# Tuning a minibinder for a Streptomyces mobile element transfer protein

The target is the mobile element transfer protein from Streptomyces.

Target sequence: MSTNTPWPEGVIARYPTRGGATVDVTPRPKYRVPDAHTGECRGCGKLAYSERSLDTWALRHADTCRTTPRPDRA

Starting minibinder: GNNDEGEINVGSIQRMARKFHRLAIRILRGPKGKPPLAAVYEARDDFELLEELANGFIARTSSARDRRLLRRILRIHRRLFRLVLRKAQ

The two are predicted to dock like this:
């Protein structure tokens, strides 16, 4: 039996990077923009924001980022 | 769309700050009395997003110049947001 590694609070998608980290995507709704999201690479620390989807950015960044995982931060 | 590019940098934060600034000024120059709640909510959410992403970038950048610039932008726009809240009281 295995246990699931808990995801960080709020994260709805994790995209594995080439460096062994993840790009994490979190909903970030605001007034009249219900589908907004933020993204963070847990490897290199790059941040992203979109009023719709970050899936394309997250996949592209994950495919190229080789930075090793960063220590977990609040 | 431009939002699909997504990546946060100094330029994108400056654009977000200008968007908030325009909204805040529109509220402050509007008719006497309480501004519409929808406008105040939009301004609050835009400022909070600006603050969140700017602080995130500040925490991650190696550029002391960029940190100083973004901290100054945050100070200016936090004061502007306080004026919006005061008008909304």

Every structure and outcome here reflects how a prediction model sees the interface, and none comes from a lab measurement.

## The N-terminal loop and helix 2

Problem: In trial 1, what does E7K/E52D do to the starting binder, our first parent sequence?

Solution: Predicted affinity decreases sharply. In the parent sequence, E7 in the binder's N-terminal loop forms a salt bridge with target K46, and E52 on helix 2 forms another with target R28. The variant cannot be placed reliably on the target. Lysine reverses one charge and aspartate shortens the reach of the other, so either edit could be responsible.

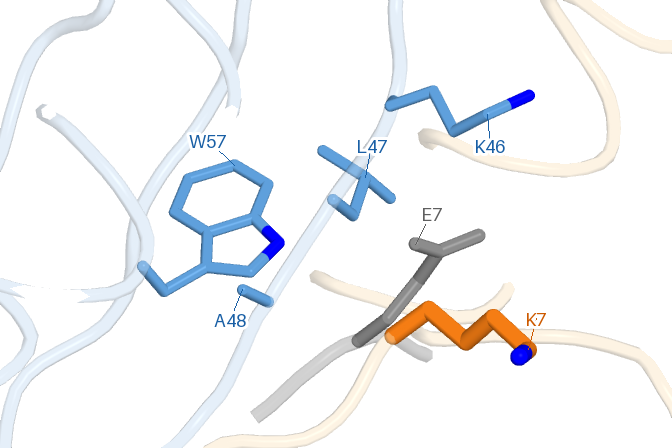
E7K near target K46 and W57, with the old side chain in gray, the new one in orange and target residues in blue. Dashes in these pictures mark polar contacts in a single prediction; only those that persist from model to model count as bonds in the text.

Problem: How does L49V, on helix 2, fare in trial 2?

Solution: It outperforms the parent sequence in silico and is carried forward. Leucine lies against target R28, K30 and Y49, while valine keeps R28 and Y49 and lets go of K30. Binder K19 also gains a salt bridge with target E51. The smaller hydrophobic side chain may let the helices settle more comfortably.

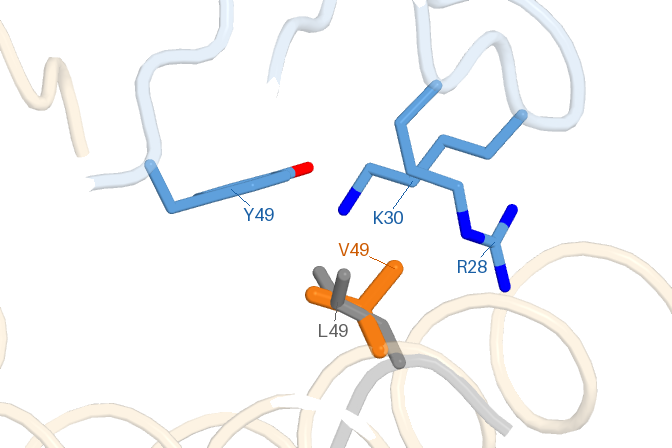
L49V beside target R28, K30 and Y49.

Problem: Trial 3 makes the helix 2 edits D46T/R60K. What happens?

Solution: Predicted binding is greatly reduced, and no dependable pose emerges. Binder D46 pairs with target K30, though it also sits near the negative target E51. Binder R60 pairs with target E40 and rests on G45 and L47. Threonine removes a charge, and lysine lacks arginine's broad, flat tip, but their effects cannot be separated here.

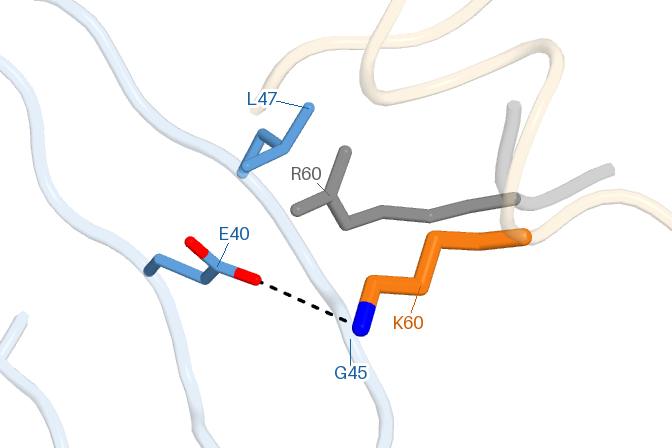
R60K with target E40, G45 and L47.

Problem: Where does A38L/R60N, also on helix 2, land in trial 4?

Solution: It is inferior by the score. Leucine touches target Y31, as alanine does. The short, neutral asparagine keeps contact with target G45 but loses the E40 salt bridge and the packing on L47, while binder V49 regains target K30. The losses at position 60 are the likelier cause, although neither edit is tested alone.

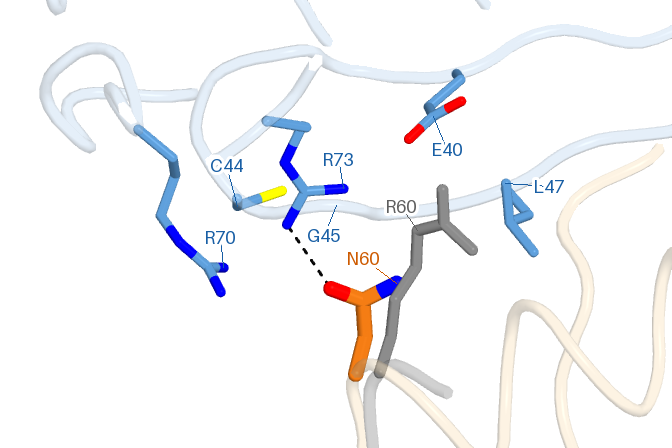
R60N with nearby target residues, including E40, G45 and L47.

Problem: What follows from the loop edit I8W in trial 5?

Solution: The variant underperforms badly in silico. Binder I8 makes a backbone hydrogen bond with target L47 and nestles against L47, A48 and Y49 on that strand. With tryptophan, the model finds no convincing arrangement. Its large ring probably cannot fit while the backbones stay close enough to pair.

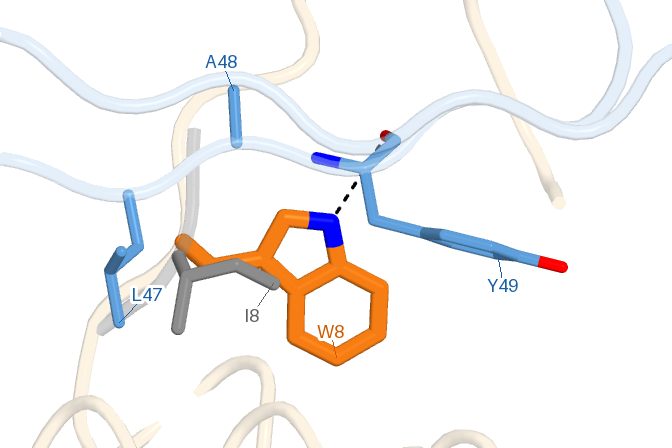
I8W alongside target L47, A48 and Y49.

## Helix 2 and the loop around target Y31

Problem: Trial 6 tests E42F. How does it compare with the parent sequence?

Solution: Predicted affinity decreases steeply. Binder E42 only grazes target Y31, whereas phenylalanine packs against both Y31 and R32. Meanwhile binder V49 trades target R28 for K30. The ring may nudge helix 2 out of its preferred position, but these contacts do not fully explain so large a drop.

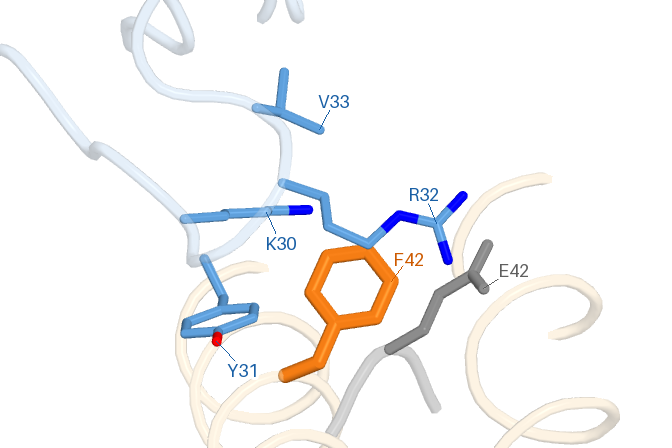
E42F near target K30, Y31, R32 and V33.

Problem: And what of E42M/R60L in trial 7?

Solution: By the score it is far inferior, with no trustworthy pose. Methionine replaces the glutamate at the edge of target Y31, and leucine cannot reproduce the salt bridge from binder R60 to target E40. Both edits swap a charge for a hydrophobic group, and either may contribute.

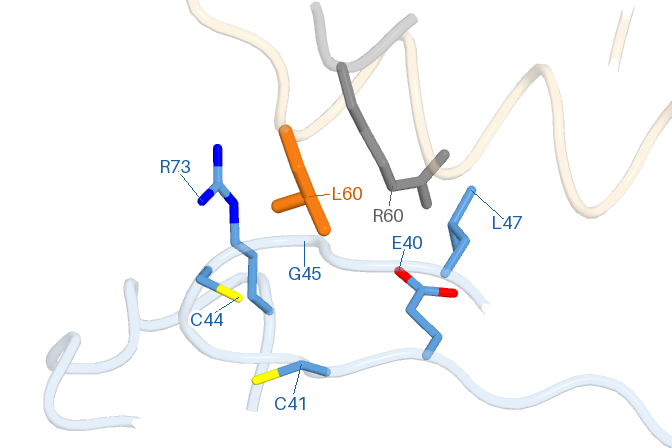
R60L with surrounding target residues, including E40, G45 and L47.

## The edges of the interface and its charged pairs

Problem: What is the effect of E5P/E48A in trial 8?

Solution: Predicted affinity increases, and both edits join L49V in the parent sequence. In the binder's loop, E5 brushes target W57, while proline has no consistent contact. On helix 2, glutamate and alanine at 48 both just skim target R28.

The gains appear elsewhere: binder E7 adds a hydrogen bond to target W57, and binder D45 now packs against target Y31. Proline may stiffen the loop and alanine may steady the helix, but this trial cannot divide the credit.

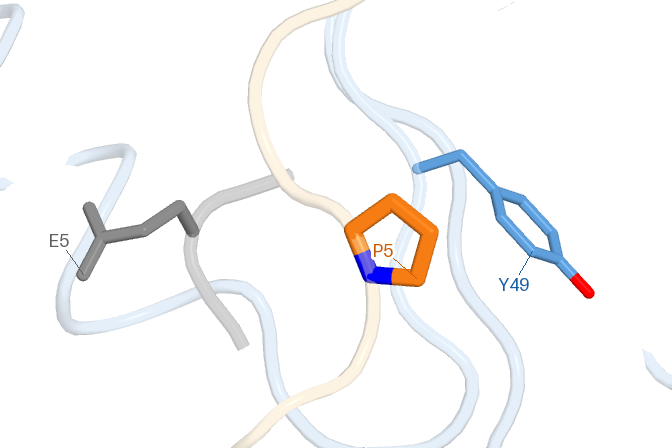
E5P near target Y49, with the old binder laid onto the new pose.

Problem: Trial 9 introduces D46K on helix 2. What is the result?

Solution: Predicted binding is heavily reduced. The aspartate forms a salt bridge with target K30, and with lysine in its place the binder has no reliable docking position. Turning an attraction into a repulsion is the probable cause. Together with trial 3, this suggests that position 46 needs its negative charge.

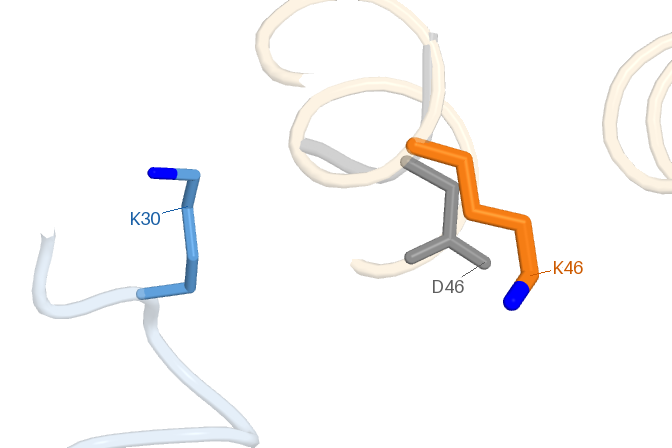
D46K next to target K30.

## The target strand from K46 to Y49

Problem: How does the binder respond to E7W/G56Y in trial 10?

Solution: It underperforms by a wide margin in silico, and its placement becomes uncertain. Binder E7 packs and pairs with target K46 and hydrogen bonds to W57, while G56 on helix 2 only just reaches target L47. Tryptophan gives up the salt bridge, and tyrosine adds bulk where there may be little room. Either could disrupt the fit.

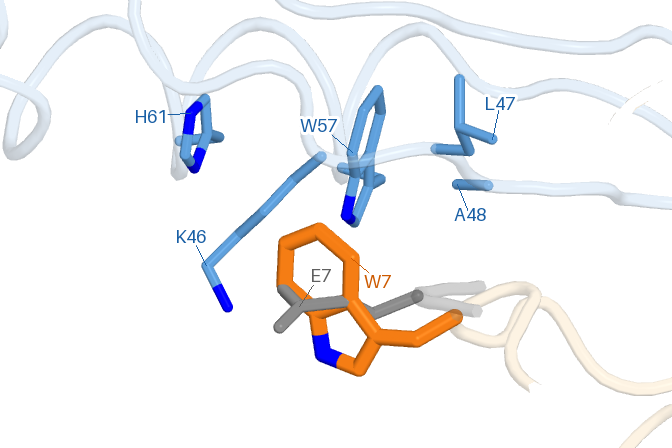
E7W with nearby target residues, including K46 and W57.

Problem: In trial 11, what comes of E7Y/L53F?

Solution: Predicted affinity decreases greatly, and the model settles on no credible complex. Tyrosine lacks the charge that binder E7 offers target K46. On helix 2, phenylalanine enlarges the leucine that rests on target Y49. This pair alone cannot show which matters more.

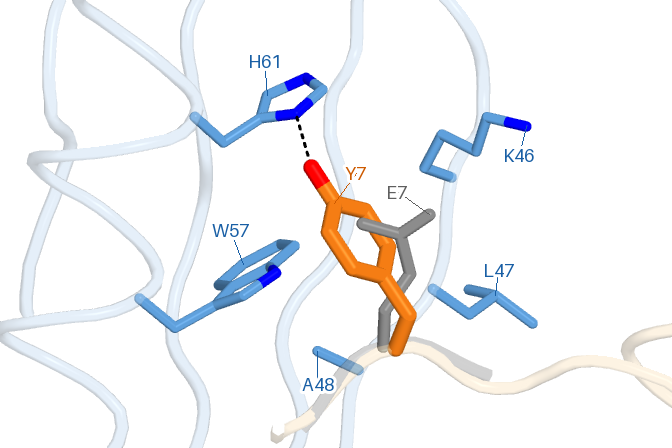
E7Y near target K46, L47, A48, W57 and H61.

Problem: What does L53F do by itself in trial 12?

Solution: Predicted binding is reduced. Phenylalanine keeps leucine's contact with target Y49 and adds T38, and binder M16 also reaches Y49. However, binder I8 loses its packing on Y49, as does binder D45 on target Y31. The ring seems to gain contacts by disturbing existing ones. Since this variant still has a defined pose, E7Y probably deepened the drop in trial 11.

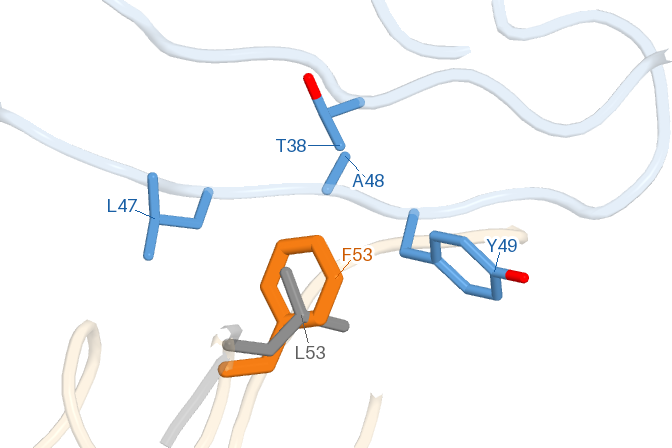
L53F among target T38, L47, A48 and Y49.

## Around target W57 and R28

Problem: Trial 13 restores the loop's original glutamate with P5E. What changes?

Solution: Predicted binding is essentially unchanged, and the parent sequence keeps its proline. The glutamate again makes glancing contact with target W57, and binder E7 loses its hydrogen bond to that residue. Neither the proline nor that bond appears essential, which points to E48A as the likelier source of the gain in trial 8.

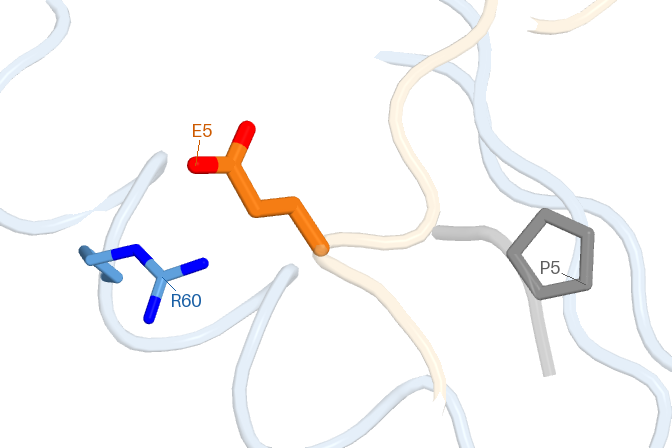
P5E near target R60, with the old binder laid onto the new pose.

Problem: How does E52R, on helix 2, perform in trial 14?

Solution: It is far inferior to the parent sequence by the score. The new arginine touches target R28, but like charges now meet where there was a salt bridge. Binder V49 shifts from target R28 to K30, and binder D45 loses its packing on target Y31. New contacts from binder M16 to target Y49 and binder R60 to target E40 apparently cannot make up for the lost pairing.

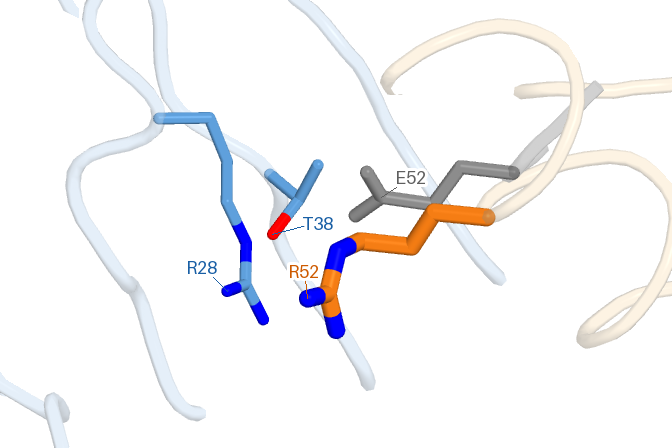
E52R with target R28 and T38.

Problem: What about the loop edit E7I in trial 15?

Solution: The variant underperforms in silico. Isoleucine lies against target K46 and W57, but can make neither glutamate's salt bridge to the first nor its hydrogen bond to the second. Packing seems to replace only part of what the acid provides, consistent with the earlier losses in variants carrying lysine, tryptophan or tyrosine here.

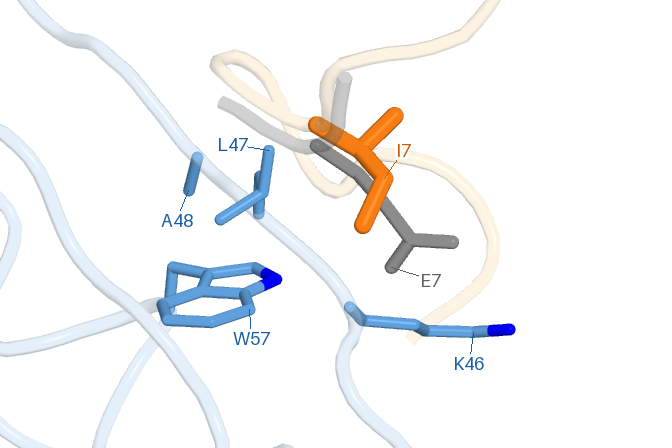
I7 replacing E7 beside target K46 and W57.

## The two binder helices

Problem: Trial 16 combines P5E/D45Y. Where does that leave the binder?

Solution: Predicted affinity decreases drastically, and the pose is no longer well defined. Binder P5 has no lasting target contact, but D45 on helix 2 sits against target K30 and Y31 and hydrogen bonds to the Y31 backbone. Because P5E alone makes little difference, D45Y is the probable cause. Tyrosine is likely too large to reproduce that close bond.

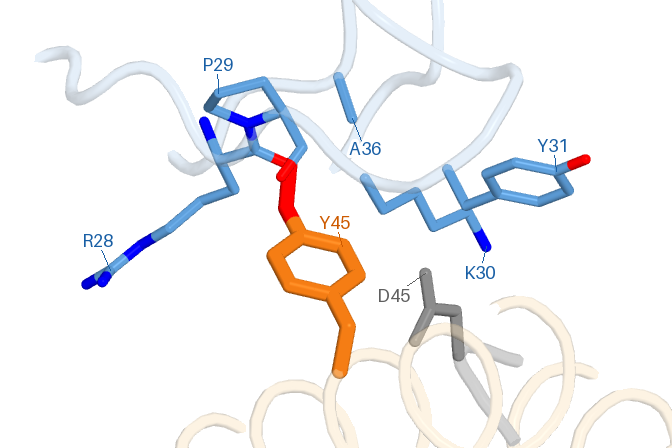
D45Y with nearby target residues, including K30 and Y31.

Problem: What happens with E52G in trial 17?

Solution: Predicted binding is much reduced. The salt bridge to target R28 disappears, and glycine holds no stable contact. As with E52R, binder M16 gains target Y49, while binder D45 and V49 lose their packing on target Y31 and R28, respectively. Glycine may also loosen the helix, but the shared pattern suggests that the missing salt bridge matters in both variants.

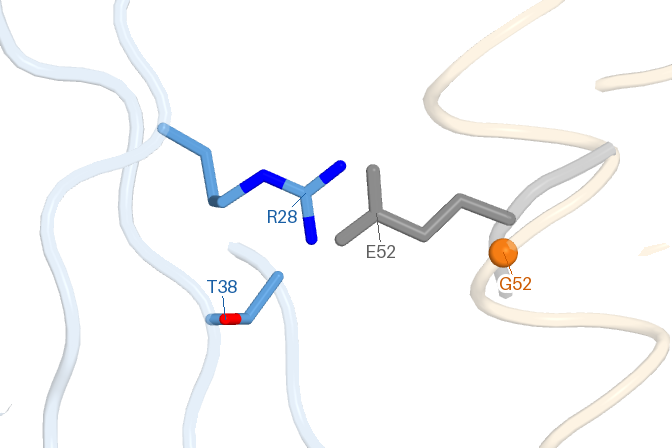
E52G near target R28 and T38.

Problem: How does Q14K, on helix 1, fare in trial 18?

Solution: It is about level with the parent sequence by the score and is not adopted. Neither glutamine nor lysine makes a persistent contact with the target, so the added charge probably has little to act on.

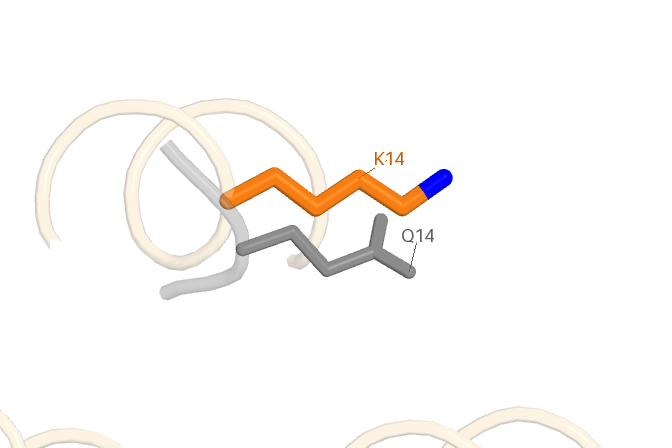
Q14K, with no target residue close enough to be drawn.

## What this target wants from a binder

The best design overall carries E5P/E48A/L49V. It far outperforms the starting binder in silico, and its interface is predicted with confidence.

Final sequence: GNNDPGEINVGSIQRMARKFHRLAIRILRGPKGKPPLAAVYEARDDFAVLEELANGFIARTSSARDRRLLRRILRIHRRLFRLVLRKAQ

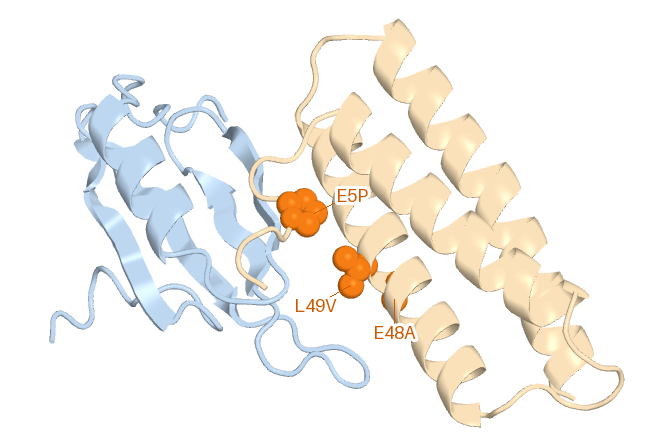
The whole final complex, with the target in pale blue, the binder in pale orange and side chains that differ from the start as orange spheres.

The predictions favor acidic binder residues facing the target's positive charges: E7 for K46, D46 for K30 and E52 for R28. They also favor keeping binder R60, which pairs with target E40 and covers G45 and L47, though it is only ever changed alongside another position.

Along the target's strand, the modelled interface relies on backbone hydrogen bonds from binder G6 to Y49 and from binder I8 to L47. At the target's Y31 loop, it uses the short binder D45 to reach the backbone, with binder A38 and Y41 packing against Y31.

For hydrophobic contacts, the predictions favor modest aliphatic side chains: binder I8, V49 and L53, all touching target Y49. Alanine appears to suit position 48, while positions 5 and 14 tolerate the alternatives tried. The changes to avoid, by these predictions, are removing or reversing the paired charges and putting aromatic rings at binder positions 8, 42, 53 and probably 45, even where a ring adds contacts.